Q: How does an antibody grip a surface where greasy side chains lie among charged ones, covering the first kind without stranding the second? That is the problem at this site on RusA, a crossover junction endodeoxyribonuclease.

The target sequence: MRTLDYPVVPVPKPRMTQRDKWQKRPAVMRYRAFCDEVRSRGINLPESDYHVIFVMPMPKSWSKKKQAEMDGKPHQQKPDKDNLEKALLDAIFDDDSRIWDGRVSKVWGTIGMITVRLPE

The starting antibody Fv: VH: EVQLVQSGAEVKKPGESLKISCKGSGYDFTYYSIGWVRQMPGKGLEWMGIILPYDSSTRYSPSFQGQVTISADKSISTAYLQWSSLKASDTAMYYCARGHYFSFGAGGYQYWGQGTLVTVSS VL: QSVLTQPPSVSGAPGQRVTISCTGSSSFNYGDPLFHWYQQLPGTAPKLLIYGNDYRPSGVPDRFSGSKSGTSASLAITGLQSEDEADYYCQSGLNPDSDIVFGGGTKLTVL

Here is the predicted structure of the unmutated complex.
């Protein structure tokens, strides 16, 4: 497996409305900025056999003891894993209907990151 | 607590082989990468490469590709740095450091081993 | 060619503020870079001092702070103390292949 670290905070795809073509809602603007960053870094995936790990930054309000405990543990709250994957796939592909296989994990970490693992 | 404990100092001659070790404890060794960093006497830190024990995936700095071998044995929570033929210029302090969950060192190295001094002289 | 350039040395008197720069070269342009800082006391292993540009790990005094501007980073130390005399290294990534680069290091002398 080949491992690629991208220091990009994962962002979920928001629910898009027709108004979003003209309006600058914060969630939509953050999603568009995320897509631009993904493209500018050349983040890419094959149509199958990838493992994407979304590292969600731990809240700074957590105690240092809590952060040490939770580092690397499953992130089991919003945003949803599939919304994070959807945002990434939409940033990479014009047509993500061709993606048919992939592993996705969502975990807590000290820094927001997208790690991509690929077959060699 | 998280600890990285390295093997002891080595005194070698040019042409000899060497394998030094870094044993991780206090965390699940399998899922956190181990990077190797060289510090030549009086010089700065140089990144050599990194391994994720989960599947032994590795990445080498271009400066060290083909010069060393990085490996891990997750059954004993140990990473290795290995030379097939040492040179005098390999005289340095060698550190191991732990990265983040399933990632390489882009998030920084949170924990460091104590270092292994390797001296190569004729 | 060094990708991350630090001044070789800086100095200050006790109680003063010093800054240490870390400047990315023109070949260092990989999106929105993330910088980390390490302190290395004489005869010891490096210790993580600042991560993610401006966060302090547990046990690091708040007189240490980090900041970033584009492809450059800065470490600030206020209320300088004699135990702050050490070597300081910045670190970032080079490319999507997860390559790591350290700056050349800065020796801080407390006068």

A: It has to match both shape and charge. Every structure and outcome here is a model's prediction, untested by experiment. Antibody residues are marked HC (heavy chain) or LC (light chain), and unmarked residues are the target's. Numbering is sequential along each chain, not by an antibody scheme. Each candidate is compared with the parent, the best design so far.

Q: What does HC S57T + LC D97T do?

A: HC S57, in CDR-H2, grazes M1, T3 and R117, while LC D97, in CDR-L3, forms a salt bridge with R2 and lies against L4. Predicted affinity is lower. HC T57 only brushes M1, and LC T97 holds no lasting contact. Losing the charge pair is a plausible cause, though the mutations aren't separated.

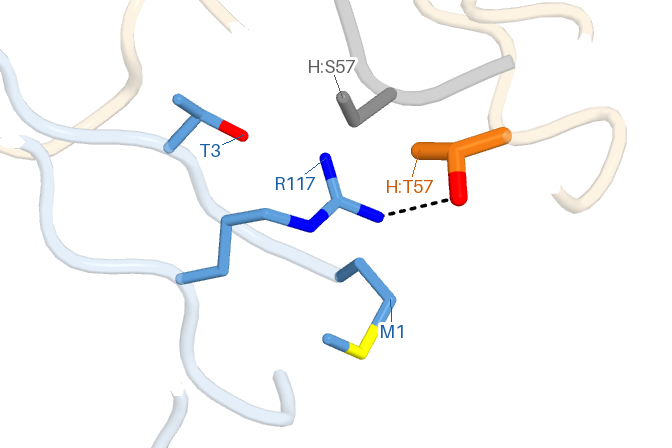
HC S57T near M1, T3 and R117, with the old side chain gray, the new one orange and target residues blue. These views use one predicted model apiece and draw its polar contacts as dashes; the text follows the consensus of the predictions, so the two can differ.

Q: What about HC D55V?

A: This CDR-H2 aspartate pairs with R117 and rests against M1. The mutation is strongly disfavored by the calculation. No reliable pose emerges, so its contacts are unknown, but valine cannot balance the arginine's charge.

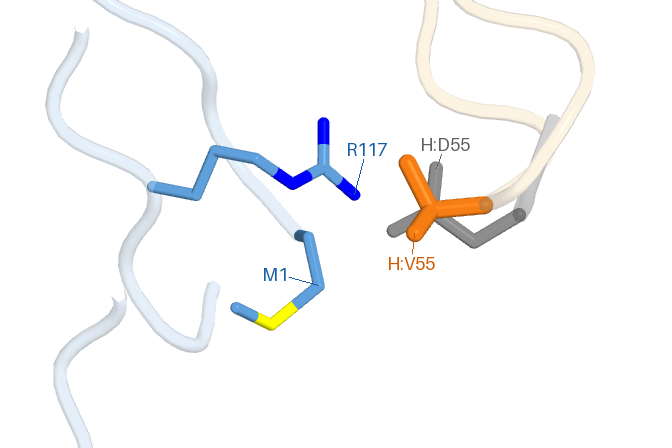
HC D55V laid onto the parent's pose, with M1 and R117.

Q: And HC Q110K + LC D97E?

A: HC Q110, in CDR-H3, skims T110, and LC D97 contacts R2 and L4. The candidate is predicted to bind more tightly and becomes the parent. LC E97 keeps the salt bridge and presses against both R2 and L4, while HC K110 just reaches A68. HC S103 and the LC P96 backbone gain hydrogen bonds to D5, although heavy-chain links to D71 and T110 go. The longer acid may seat CDR-L3 better, but neither mutation can be credited alone.

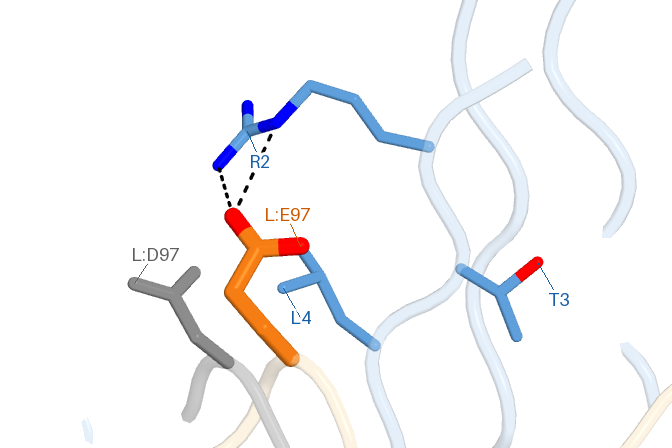
LC D97E with R2, T3 and L4.

Q: How does HC S57V + LC P96M fare?

A: HC S57 now hydrogen-bonds to R117. LC P96, in CDR-L3, nestles against L4 and Y6 and bonds backbone to backbone with D5. The pair is expected to hurt. HC V57 trades its hydrogen bond for contact with M1, and LC M96 retains only Y6. Either loss could be responsible.

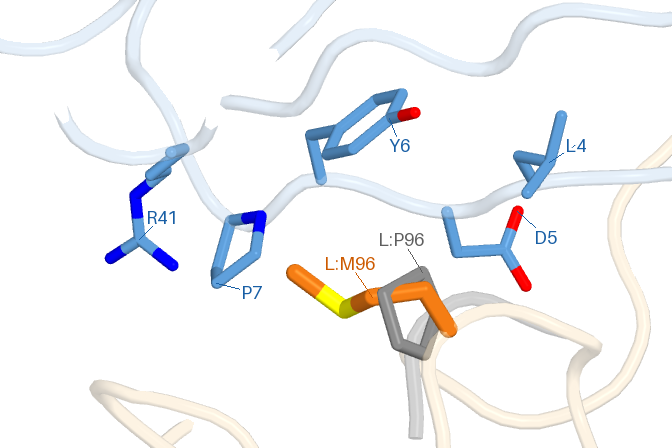
LC P96M with L4, D5, Y6, P7 and R41.

Q: What happens with HC Y101E?

A: This CDR-H3 tyrosine covers I53 and V107. Predicted affinity is far lower with glutamate. The model cannot place this candidate with confidence, but a charged group is probably a poor partner for those nonpolar strand residues.

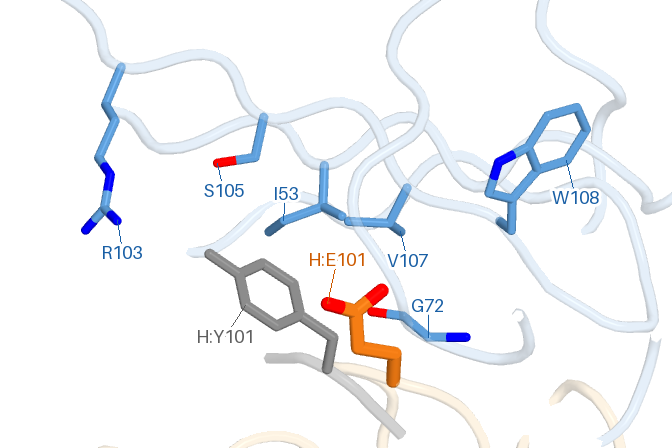
HC Y101E and nearby target residues, including I53, R103 and V107.

Q: And next door, HC F102I?

A: The phenylalanine lies against H51, I53 and R117. With isoleucine, the antibody is predicted to bind more weakly. Contact with H51 goes, as do hydrogen bonds from HC Y54 to R103, HC S57 to R117 and HC S103 to D5, although links to D71 return. A branched side chain seems unable to span what the flat ring covers.

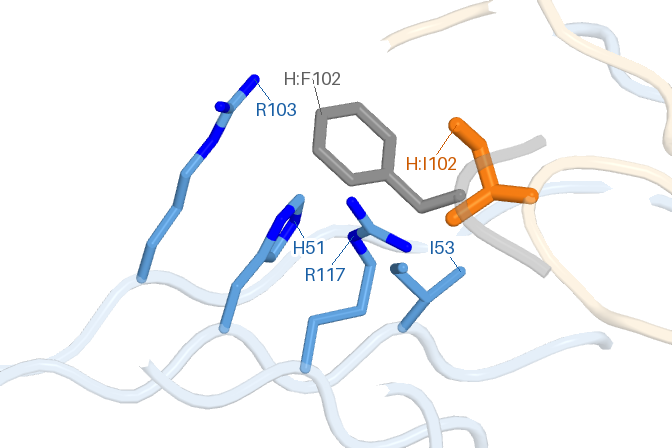
HC F102I with H51, I53, R103 and R117.

Q: What does HC F102N give?

A: It replaces the same ring against H51, I53 and R117, and is also disfavored by the calculation. Asparagine reaches only I53, and the HC Y54 and HC S57 bonds again vanish. Since smaller residues fall short whether polar or nonpolar, ring size and shape probably matter.

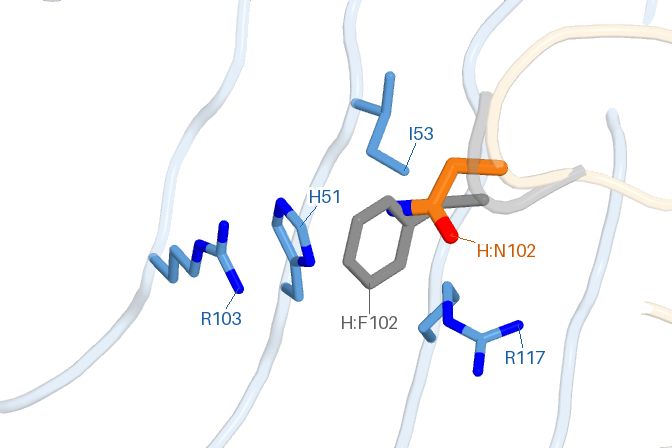
HC F102N with H51, I53, R103 and R117.

Q: What about LC P96V?

A: The proline touches L4 and Y6 and makes the backbone bond to D5. This candidate is predicted to bind worse. Valine, like methionine, keeps only Y6. Here the mutation stands alone, suggesting that proline's rigid ring holds the loop in position against the target strand.

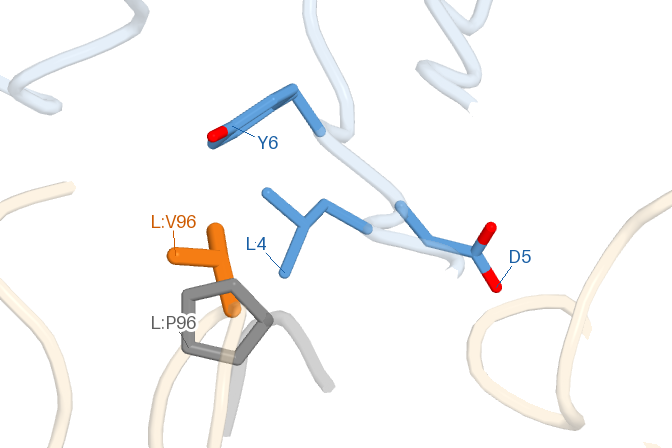
LC P96V with L4, D5 and Y6.

Q: How about HC A106N?

A: This CDR-H3 alanine sits against D5 and M113. Predicted affinity is higher, and the mutation is carried forward. Yet asparagine makes only glancing contact with those same residues, so the contacts don't explain the gain.

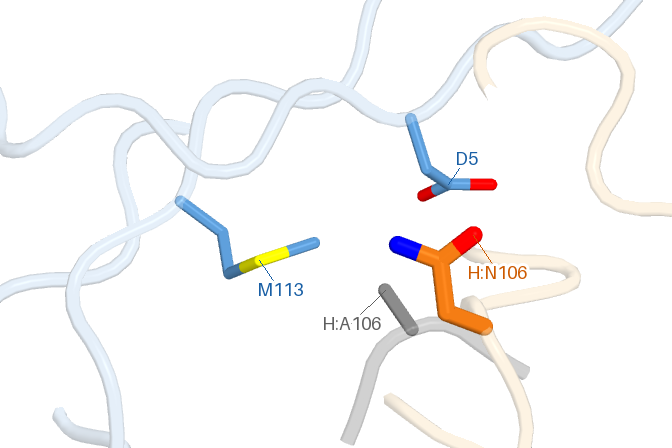
HC A106N with D5 and M113.

Q: What comes of HC G105D + LC S58T?

A: HC G105, in CDR-H3, bonds to D5 through its backbone, and LC S58, in CDR-L2, grazes K64. Together the mutations are expected to hurt. HC D105 keeps the bond, and LC T58 leans on K64 and bonds to its backbone, but LC L34 loses P7 and LC Y55 loses Q67. Placing an acid near D5, or giving up glycine's flexibility, may outweigh the new contacts.

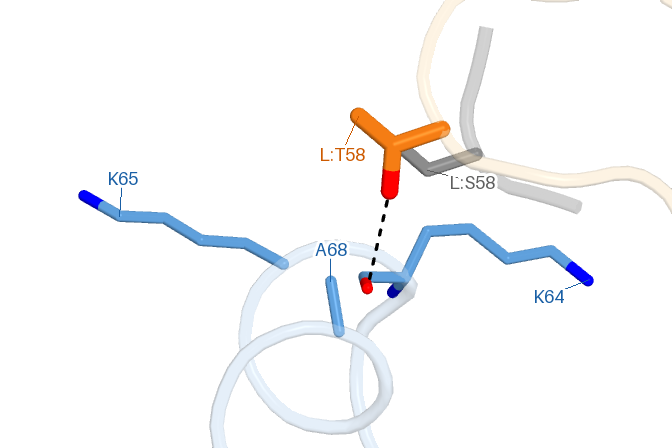
LC S58T with K64, K65 and A68.

Q: And HC Y109F?

A: This CDR-H3 tyrosine has no persistent contact with the target. The candidate is predicted to bind much more weakly. Phenylalanine makes none either, and HC N106 gains contact with D5, so the interface offers no explanation. The hydroxyl might support the antibody's own structure.

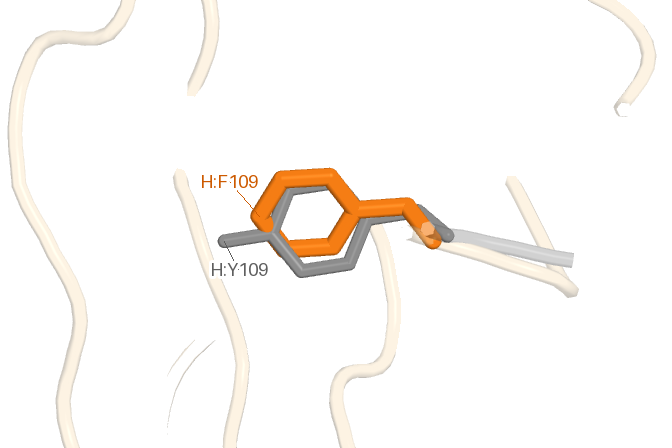
HC Y109F, with no target residue close enough to draw.

Q: What does HC Y101L do?

A: The tyrosine still covers I53 and V107. Leucine is heavily disfavored by the calculation. It touches G72 and V107 but leaves I53, while the HC F102 backbone gains a bond to R117. Taken with glutamate, this suggests the position needs tyrosine's reach or flat ring, beyond mere greasiness.

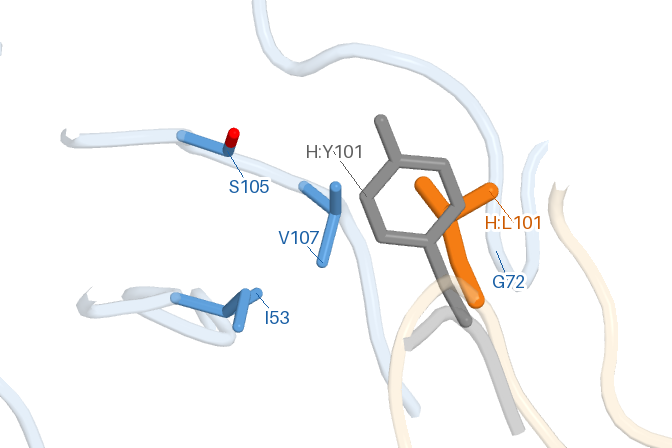
HC Y101L with I53, G72, S105 and V107.

Q: How does LC Y55H + LC P96I turn out?

A: LC Y55, in CDR-L2, rests on K64 and T110 and hydrogen-bonds to Q67, while LC P96 engages L4, D5 and Y6. Predicted affinity is much lower. Histidine keeps no stable contact, isoleucine holds only Y6, and LC R56 loses its backbone bond to K64. Both loops appear to loosen, though their shares of the cost are unknown.

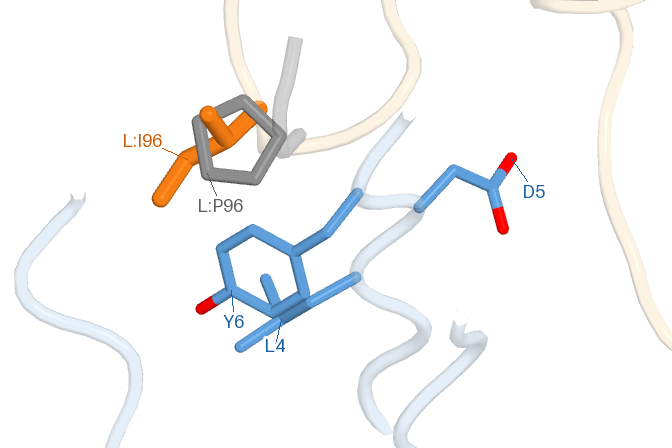
LC P96I with L4, D5 and Y6.

Q: What about HC F104L?

A: This CDR-H3 phenylalanine lies on T3. The mutation is expected to help, and the candidate becomes the parent. Leucine lies on T3 too, so the contacts show no clear cause. A smaller nonpolar group may simply fit more easily.

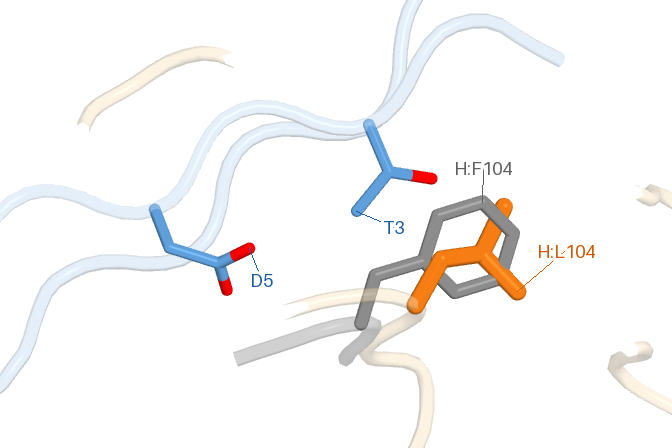
HC F104L with T3 and D5.

Q: And HC Y31R?

A: HC Y31, in CDR-H1, has no consistent target partner. Predicted affinity is essentially unchanged, so the parent stays. The arginine comes near the like-charged R103, apparently at little net cost, perhaps because water screens the charges.

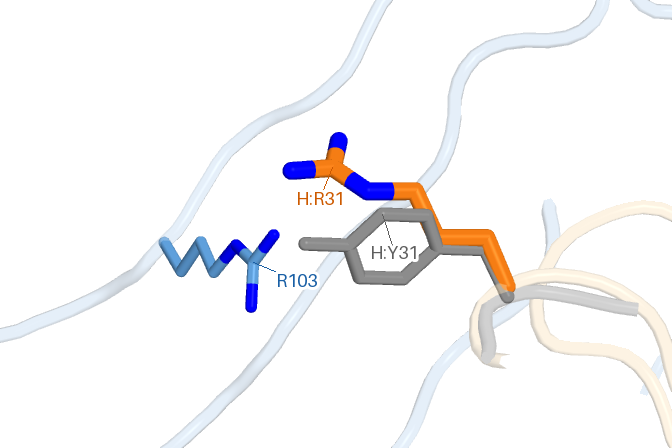
HC Y31R with R103.

Q: What does HC Y109F do in the current parent?

A: The tyrosine still makes no lasting target contact. The candidate is predicted to bind worse. Phenylalanine also stays clear, while HC K110 gains bonds to D71 and T110 and LC L34 reaches I111. Those gains don't explain the result, which again hints at an internal role for the hydroxyl.

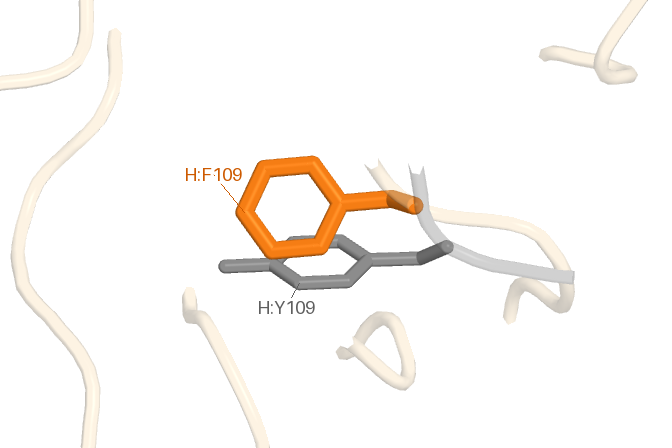
HC Y109F, with no target residue within drawing range.

Q: What about HC Y31R + HC H100D?

A: Neither HC Y31 nor HC H100, in CDR-H3, holds onto the target in this parent. The pair is predicted to bind far worse. HC R31 again approaches R103, and HC D100 sits near the acidic D71. Since HC Y31R alone is neutral, the aspartate is the likelier cause, through repulsion by itself or combined with the arginine's.

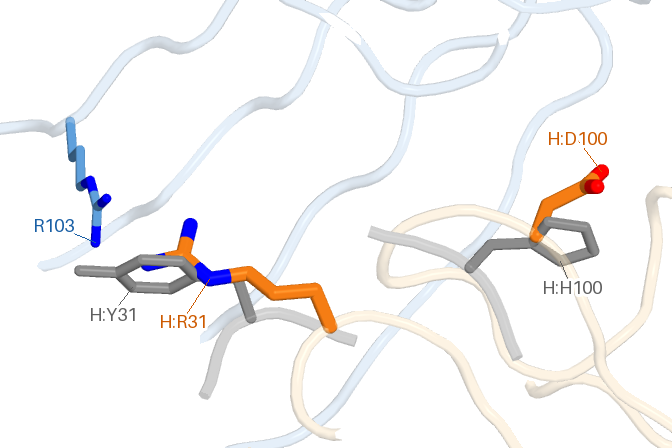
HC Y31R + HC H100D with R103.

Q: Which design comes out best overall?

A: The one carrying HC F104L + HC A106N + HC Q110K + LC D97E. It is predicted to bind far more tightly than the starting antibody, and its interface is modelled with confidence.

Its sequence: VH: EVQLVQSGAEVKKPGESLKISCKGSGYDFTYYSIGWVRQMPGKGLEWMGIILPYDSSTRYSPSFQGQVTISADKSISTAYLQWSSLKASDTAMYYCARGHYFSLGNGGYKYWGQGTLVTVSS VL: QSVLTQPPSVSGAPGQRVTISCTGSSSFNYGDPLFHWYQQLPGTAPKLLIYGNDYRPSGVPDRFSGSKSGTSASLAITGLQSEDEADYYCQSGLNPESDIVFGGGTKLTVL

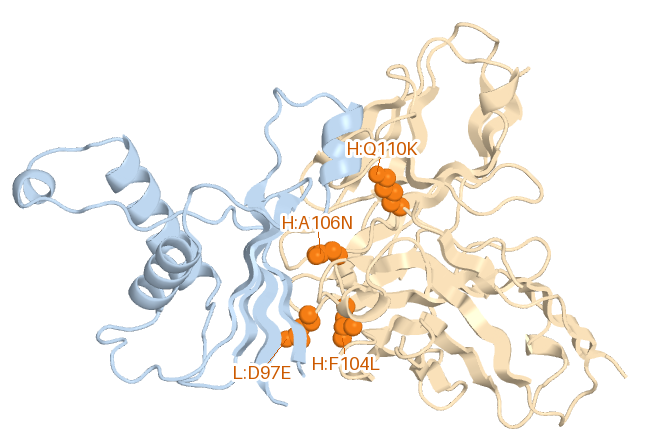
The whole final complex, with the target pale blue, the binder pale orange and side chains that differ from the start as orange spheres.

Q: So what does this target want from a binder?

A: The predictions favor aromatic rings over the target's strands, with HC Y101 on I53 and V107 and HC F102 on H51, I53 and R117. Around them, acids meet arginines: HC D55 with R117, LC E97 with R2 and LC D32 with R41, though that last position is never varied. Along the target's first strand, the preference is for LC P96 with its backbone bond to D5, leucine at HC 104 and, for unclear reasons, asparagine at HC 106. HC S103 and LC S98 add hydrogen bonds to D5, while LC Y55 reaches Q67 and T110.

The predictions argue against shrinking the rings at HC 101 and HC 102, removing the paired acids, replacing the proline, and probably putting new acids beside D5 or D71. They also favor keeping HC Y109, which shows that a residue can matter without any steady hold on the target.